Nanobody substitutions against a RelE/StbE family toxin

Target, a type II toxin-antitoxin mRNA interferase toxin from candidate phyla bacteria: MNKDQQKVDYSKTFDKQLRKSPLKIKIAFRRRLELFLQNSFHPILNNHPLSGKLAGYRSINITGDWRAIYSKANNTKGDTLIVFEMIGTHSQLYKN

Starting nanobody: EVQLVESGGGLVQAGGSLRLSCVASGINFGRSFLAWYRQPPGNERDWVATIMYDDTDYADSVKGRFTVSRDNAKNTLYLQMNSLEPEDTATYYCWDILNNIWGQGTLVTVSS

Predicted complex (target, then binder):
Amino acid sequence: MNKDQQKVDYSKTFDKQLRKSPLKIKIAFRRRLELFLQNSFHPILNNHPLSGKLAGYRSINITGDWRAIYSKANNTKGDTLIVFEMIGTHSQLYKN
Amino acid sequence: EVQLVESGGGLVQAGGSLRLSCVASGINFGRSFLAWYRQPPGNERDWVATIMYDDTDYADSVKGRFTVSRDNAKNTLYLQMNSLEPEDTATYYCWDILNNIWGQGTLVTVSS
């Protein structure tokens, strides 16, 4: 199955957070990522922009209170790069 | 460039076993999310199994029969398939989700 020209990468922070997350969350993230790659605005994802200090980032729902925060950037070739920056519960992500 | 090459497919009798391999070049599997999918003849690709770091997840239809594993030193993803059924007949693909790269597929045919 061919995908769009979007590429997905992970920050070091995201990797550490996902690696430490419960198995249920890893499974849920995989399922949401697959859906995101097919249609990043699928209603289940509740994909929406963030404001304030997180302006320029977006959020998608994983399961329950868990969210993944991502950004968009262009690489040097002009392709769109999606970077997942953080994953956690609502309280973990907005505690700072 | 990243390439994924599956192997190990073939014809097997129901109840038998096969081990599929997916060898990667151009990437380090240690940080990749890796999956097996299969496409039965005339049907859509169906998810089979995923490995994320040290954790695994399986489709209900293969739980207890299939085991996904990874050997990072050999840059190889494996799918051990036991107790095969005719419904497991499909072309099996490996997928590196982060790089959005699919292998070419390897055909598994399970005869009754």

The site combined a helical surface of the target, running from Phe14 to Leu37, with its strand from Lys7 to Tyr10. The helices offered greasy side chains among charged ones such as Arg19, Lys26, Arg30 and Glu34. Nanobody positions are numbered sequentially, without an antibody scheme. All structures and binding outcomes here were computed, and only experiments could confirm them.

In the design with p.Thr50Ala, p.Tyr53Val, p.Asp55Ser and p.Trp95Tyr, predicted binding was weaker than in the starting nanobody. In CDR2, Tyr53 had hydrogen-bonded to target Asp15 and lain against Leu18, Arg19 and Lys26, while Asp55 formed a salt bridge with Lys26. Binder Thr50 and Trp95 had touched target Arg30 and Glu34, respectively. The variant could not be placed reliably, perhaps because so many contacting side chains shrank at once.

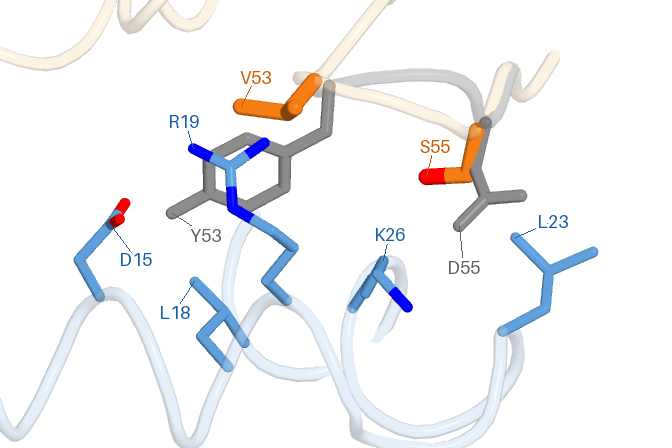
Binder p.Tyr53Val and p.Asp55Ser laid onto the earlier pose, with old side chains gray, new ones orange, and target Asp15, Leu18, Arg19, Leu23 and Lys26 blue. Each close-up shows one of several predicted models, with close polar atoms joined by dashes; the discussion ignores those that don't recur across predictions.

The predicted affinity class for p.Tyr53Ser with p.Leu98Ile was compromised relative to the start. Serine kept a hydroxyl but lacked the ring and reach of tyrosine. Isoleucine moved the branch point of the CDR3 side chain that had rested on target Tyr10. No dependable pose emerged to show which change mattered.

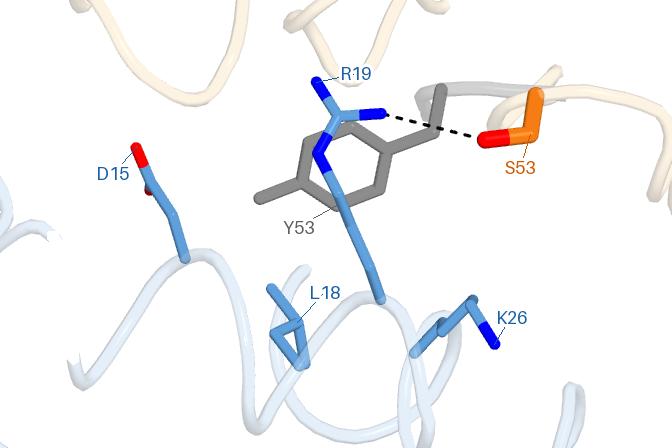
Binder p.Tyr53Ser near target Asp15, Leu18, Arg19 and Lys26.

It seemed from the modelling that p.Tyr53Arg, p.Asp55Glu, p.Leu98Tyr and p.Asn100Ser together bound less strongly than the start. Arginine may have been unwelcome near the target's positive Arg19 and Lys26. The design also lengthened the acid paired with Lys26 and enlarged the residue against Tyr10, whereas Asn100 had no lasting contact to lose. Its position on the target remained uncertain.

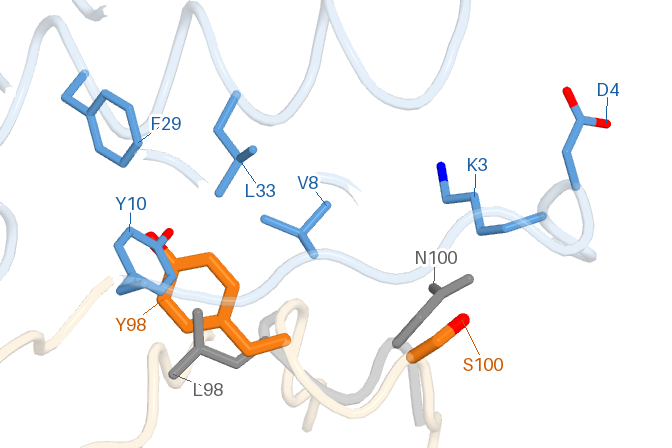
Binder p.Leu98Tyr and p.Asn100Ser laid onto the earlier pose, near target Val8, Tyr10, Phe29 and Leu33.

In a word, the prediction for p.Tyr53Pro with p.Asn100Glu was worse than for the start. Proline could not reproduce the tyrosine's hydrogen bond to target Asp15 and may have strained CDR2, though the complex was too uncertain to confirm this.

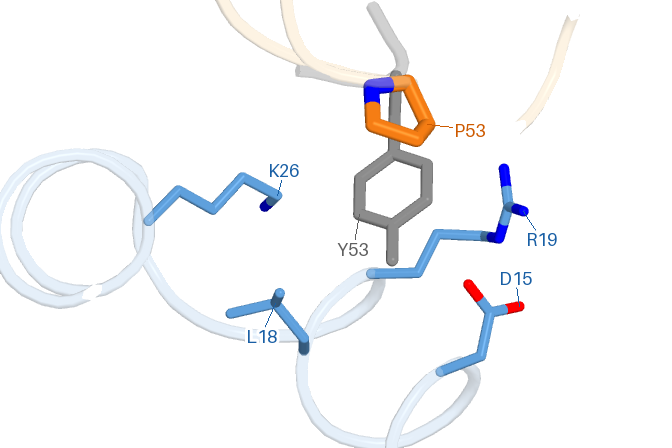
Binder p.Tyr53Pro laid onto the earlier pose, near target Asp15, Leu18, Arg19 and Lys26.

When p.Met52Leu and p.Asp57Glu were evaluated, the design was predicted to bind about as strongly as the start, which remained the best design so far. Leucine lay against target Lys26 as methionine had. Glutamate kept the contact with target Ile27 but lost the salt bridge to Arg30, suggesting that this bridge was dispensable in that setting.

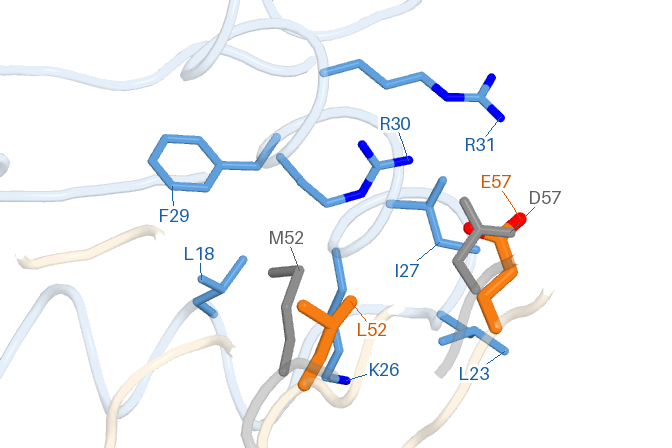
Binder p.Met52Leu and p.Asp57Glu near target Lys26, Ile27, Phe29 and Arg30.

With p.Arg31Phe, p.Met52Trp, p.Ile97Val and p.Asn100Asp, the modelled interaction was weaker than at the start. The design removed a CDR1 positive charge close to target Arg19, which might have eased repulsion. It also put a bulky ring where Met52 had met target Lys26 and shortened Ile97, which had touched Arg30 and Leu33. No convincing arrangement was found, so the effects could not be separated.

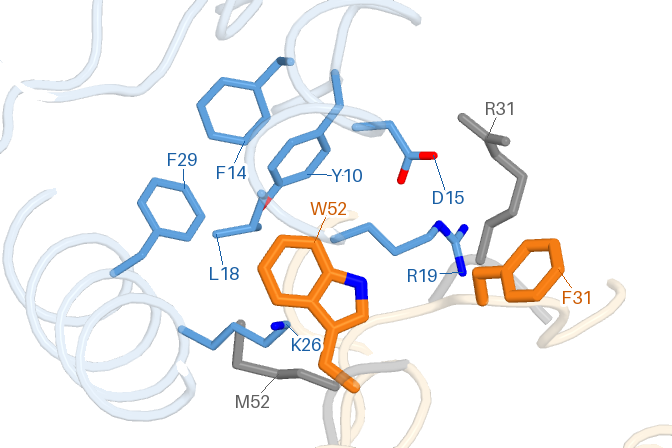
Binder p.Met52Trp and p.Arg31Phe laid onto the earlier pose, near target Leu18, Arg19, Lys26 and Phe29.

For p.Arg31Val, p.Asp55Asn, p.Ile97Met and p.Leu98Val, predicted affinity was compromised compared with the start. Neutral asparagine could not keep the salt bridge to target Lys26, and both greasy CDR3 residues, facing Arg30, Leu33 and Tyr10, changed shape. Removing the positive charge at binder position 31 again came without a gain or a trustworthy pose.

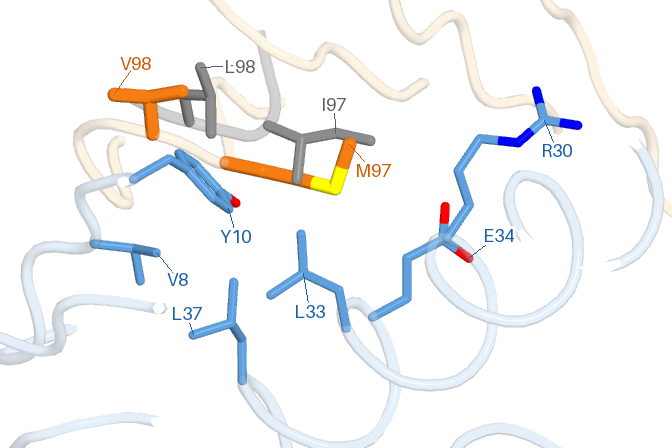
Binder p.Ile97Met and p.Leu98Val near target Tyr10, Arg30, Leu33 and Glu34.

The design with p.Gly30Asp, p.Phe33Trp, p.Tyr53Leu and p.Asp55Trp appeared in the predictions to bind far more strongly than the start. It became the best design so far, and all four substitutions were carried forward. In CDR1, Phe33 had touched only target Leu18, whereas Trp33 nestled against Tyr10, Phe14, Phe29 and Leu33. Its larger ring plausibly covered this aromatic, hydrophobic patch better, although it was never tested alone. Leu53 exchanged the tyrosine's helix contacts for target Tyr10, Trp55 lay against Lys26 without the old salt bridge, and Asp30 made no lasting contact.

The nanobody also shifted on the target. Its Arg31 now lay against Tyr10 and formed a backbone hydrogen bond to it, Met52 moved from Lys26 to Phe29, and Trp95 left Glu34. Tyr53 and Asp55 were thus replaceable in this new arrangement.

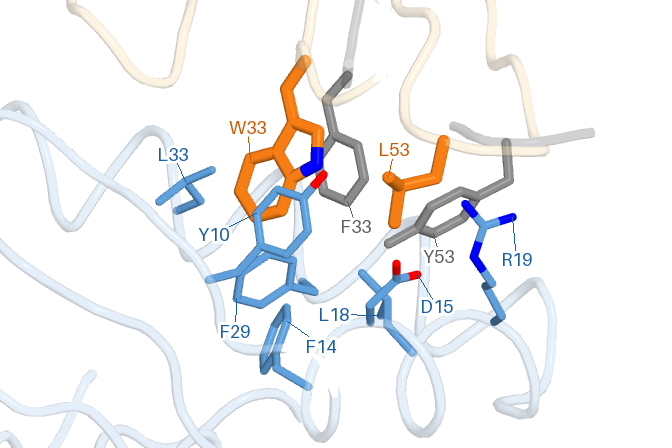
Binder p.Phe33Trp and p.Tyr53Leu near target Tyr10, Phe14, Leu18, Phe29 and Leu33.

Summed up in a word, p.Thr56Ala with p.Asn100Gly was predicted to be better than the best design so far, and both substitutions were kept. Binder Asn100 had only grazed target Gln6, and neither Thr56 nor the new residues touched the target consistently. Trp95 lost a contact with target Leu37. These contacts did not explain the gain, although glycine may have let CDR3 bend more comfortably. In this model, binder Leu53 rested on target Arg19, and Trp55 spanned Lys26, Ile27 and Arg30.

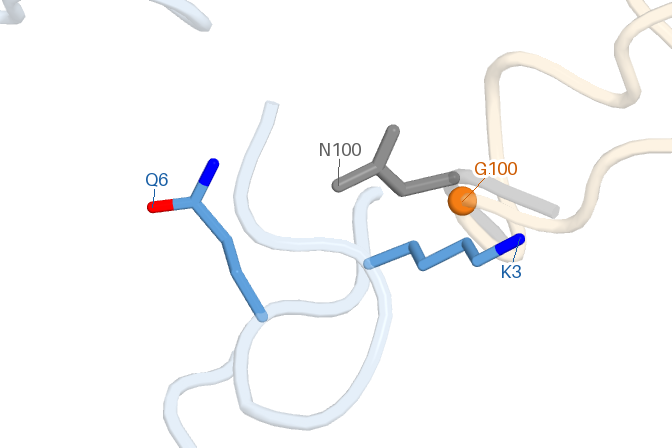
Binder p.Asn100Gly near target Lys3 and Gln6.

On evaluation, p.Leu53Phe, p.Leu98Asn, p.Asn99Ser and p.Gly100Asn gave far weaker predicted binding than the best design so far. Phe53 stayed on target Arg19. Asn98 kept the main-chain hydrogen bond to target Val8 and added a hydrogen bond to Tyr10, but lost leucine's packing against Val8. Ser99 and Asn100 merely brushed the stretch from Gln5 to Lys7.

Elsewhere, binder Arg31 lost its backbone hydrogen bond and packing with Tyr10, and Trp33 traded Phe14 for Leu18. Trp95 and Ile97 gained contacts with target Leu37 and Leu33. The losses around Tyr10 and Val8 may have outweighed these gains.

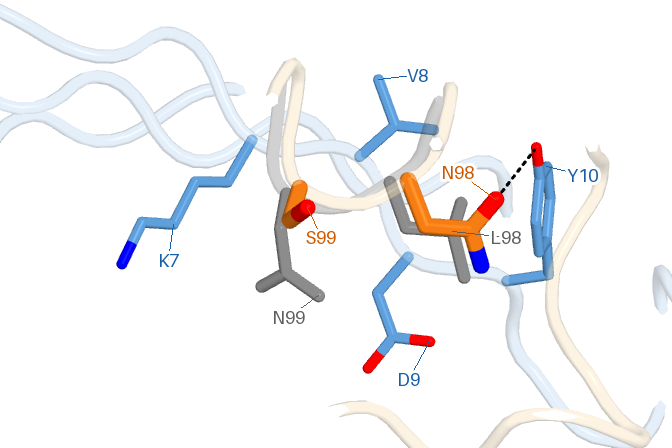
Binder p.Leu98Asn and p.Asn99Ser beside target Lys7, Val8, Asp9 and Tyr10.

In the p.Asp57Ser and p.Ile101Tyr variant, the computed interaction was much weaker than in the best design so far, with no reliable placement. Asp57 had touched target Ile27 and formed a salt bridge with Arg30, which serine could not do. However, glutamate had lost that bridge without a predicted cost in the earlier pose, and the new ring at the non-contacting position 101 could also have disturbed CDR3.

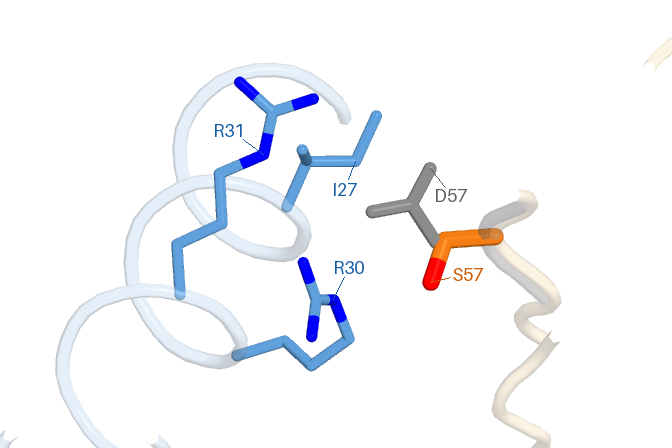
Binder p.Asp57Ser laid onto the earlier pose, near target Ile27, Arg30 and Arg31.

The predicted affinity of p.Arg31Tyr with p.Leu98Phe was severely compromised relative to the best design so far. There, binder Arg31 formed a salt bridge with target Asp9 and hydrogen bonds with Tyr10, while Leu98 fitted against Val8 and Tyr10. Tyrosine lacked the charge, and phenylalanine may have been too bulky. With both strand-facing residues changed, the model found no clear binding mode.

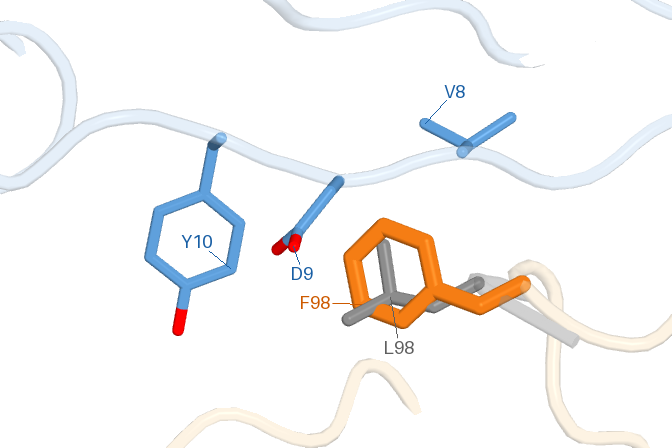
Binder p.Leu98Phe laid onto the earlier pose, beside target Val8, Asp9 and Tyr10.

The design with p.Leu53Ile, p.Leu98Phe, p.Asn99Ser and p.Ile101Val seemed, by prediction, to bind far less strongly than the best design so far. Arg31 was retained, but the leucines against target Arg19 and against Val8 and Tyr10 were both reshaped. Binder Asn99 had scarcely reached Lys7, and Ile101 had no stable contact. The pose was unresolved, though the repeated p.Leu98Phe was a reasonable suspect.

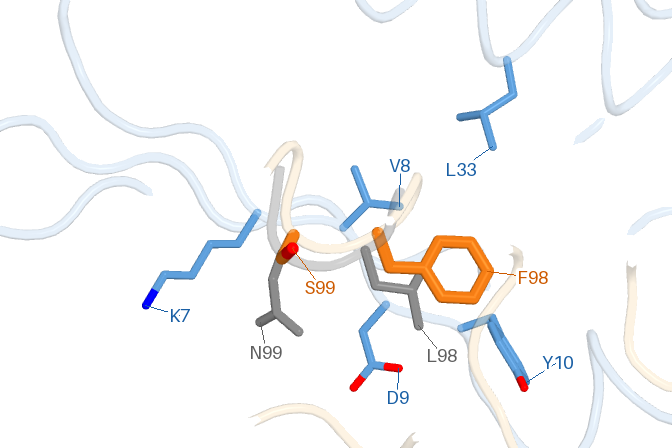
Binder p.Leu98Phe and p.Asn99Ser near target Lys7, Val8, Asp9 and Tyr10.

Put briefly, the prediction for p.Arg31Lys with p.Leu98Ile was far worse than for the best design so far. Both substitutions were conservative, yet the complex could not be modelled with confidence. Lysine lacks arginine's flat, multiply hydrogen-bonding tip, and isoleucine branches nearer the backbone. The target strand from Val8 to Tyr10 may therefore have required a particular shape as well as charge and hydrophobicity.

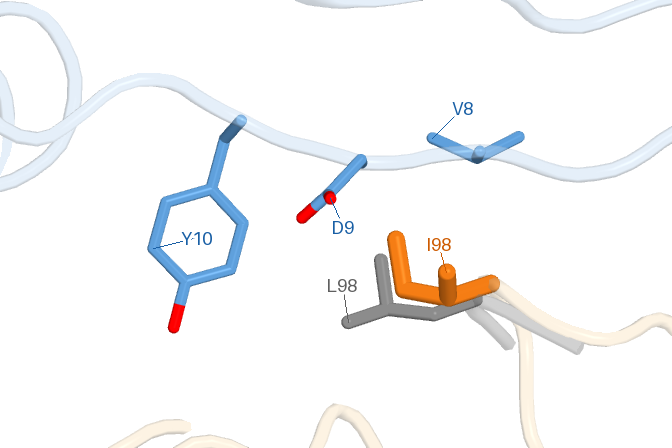
Binder p.Leu98Ile laid onto the earlier pose, beside target Val8, Asp9 and Tyr10.

Evaluated together, p.Trp33Phe, p.Leu53Tyr, p.Trp55Thr and p.Gly100Asn were expected to bind much more weakly than the best design so far. Three of them restored starting residues. The smaller phenylalanine probably covered less of the target patch around Phe14 and Phe29, and threonine was unlikely to span Lys26, Ile27 and Arg30 as tryptophan had. No credible pose was available to check either idea.

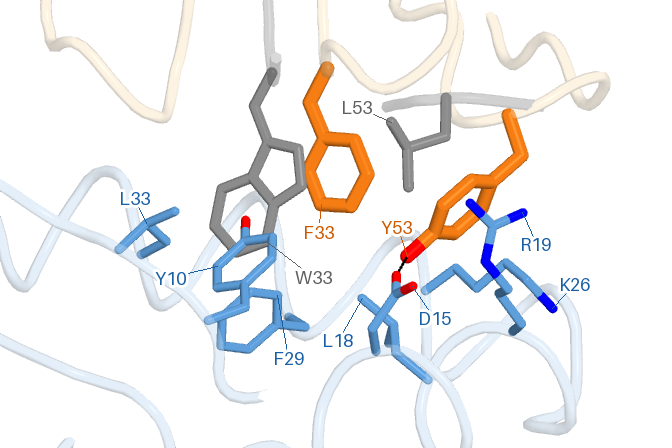
Binder p.Trp33Phe and p.Leu53Tyr near target Tyr10, Arg19, Phe29 and Leu33.

With p.Asn99Leu and p.Gly100Ile, predicted binding was far weaker than in the best design so far, and the placement was uncertain. The only contact at stake was a faint one between binder Asn99 and target Lys7, too little to explain the drop. Bulky side chains may have distorted the loop beside Leu98.

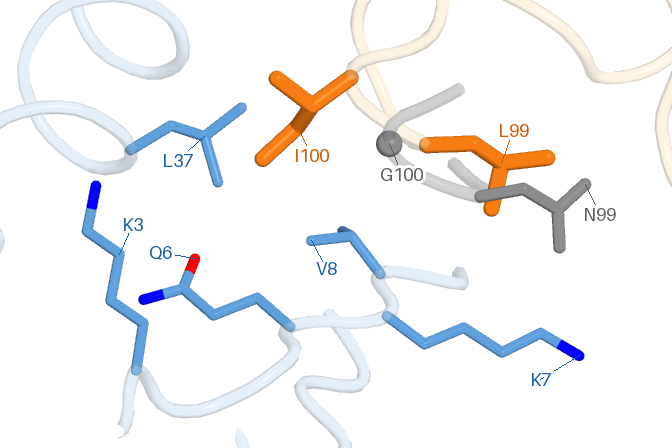
Binder p.Gly100Ile and p.Asn99Leu near target Gln6, Lys7 and Val8.

The best design overall carried p.Gly30Asp, p.Phe33Trp, p.Tyr53Leu, p.Asp55Trp, p.Thr56Ala and p.Asn100Gly. It was predicted to bind far better than the start, with moderate confidence in its modelled interface.

Its sequence was: EVQLVESGGGLVQAGGSLRLSCVASGINFDRSWLAWYRQPPGNERDWVATIMLDWADYADSVKGRFTVSRDNAKNTLYLQMNSLEPEDTATYYCWDILNGIWGQGTLVTVSS

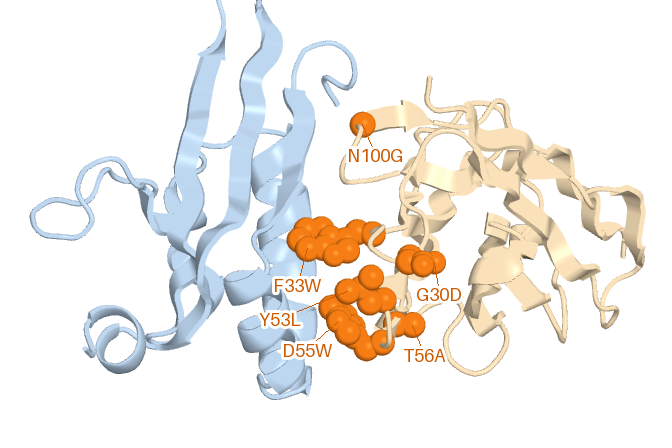
The whole final complex, with the target pale blue, the binder pale orange and side chains that differ from the start as orange spheres.

The predictions favored a binder that held both the target's strand and its helices. At the strand, they favored Arg31 against Asp9 and Tyr10, and Leu98 against Val8 and Tyr10 with a main-chain hydrogen bond to Val8. They favored a large aromatic, Trp33, on the patch of Tyr10, Phe14, Phe29 and Leu33, and another, Trp55, across Lys26, Ile27 and Arg30. Binder acids Asp54 and Asp57 paired with target Arg19 and Arg30, respectively, with Leu53 also resting on Arg19 and Trp47, Thr50 and Met52 on Arg30.

The changes to avoid, by these predictions, were replacing Arg31 or Leu98, even conservatively, shrinking the two introduced tryptophans, and putting a larger residue in place of Gly100. Because substitutions always came in groups, these preferences were inferred from combinations and were not established for any single position.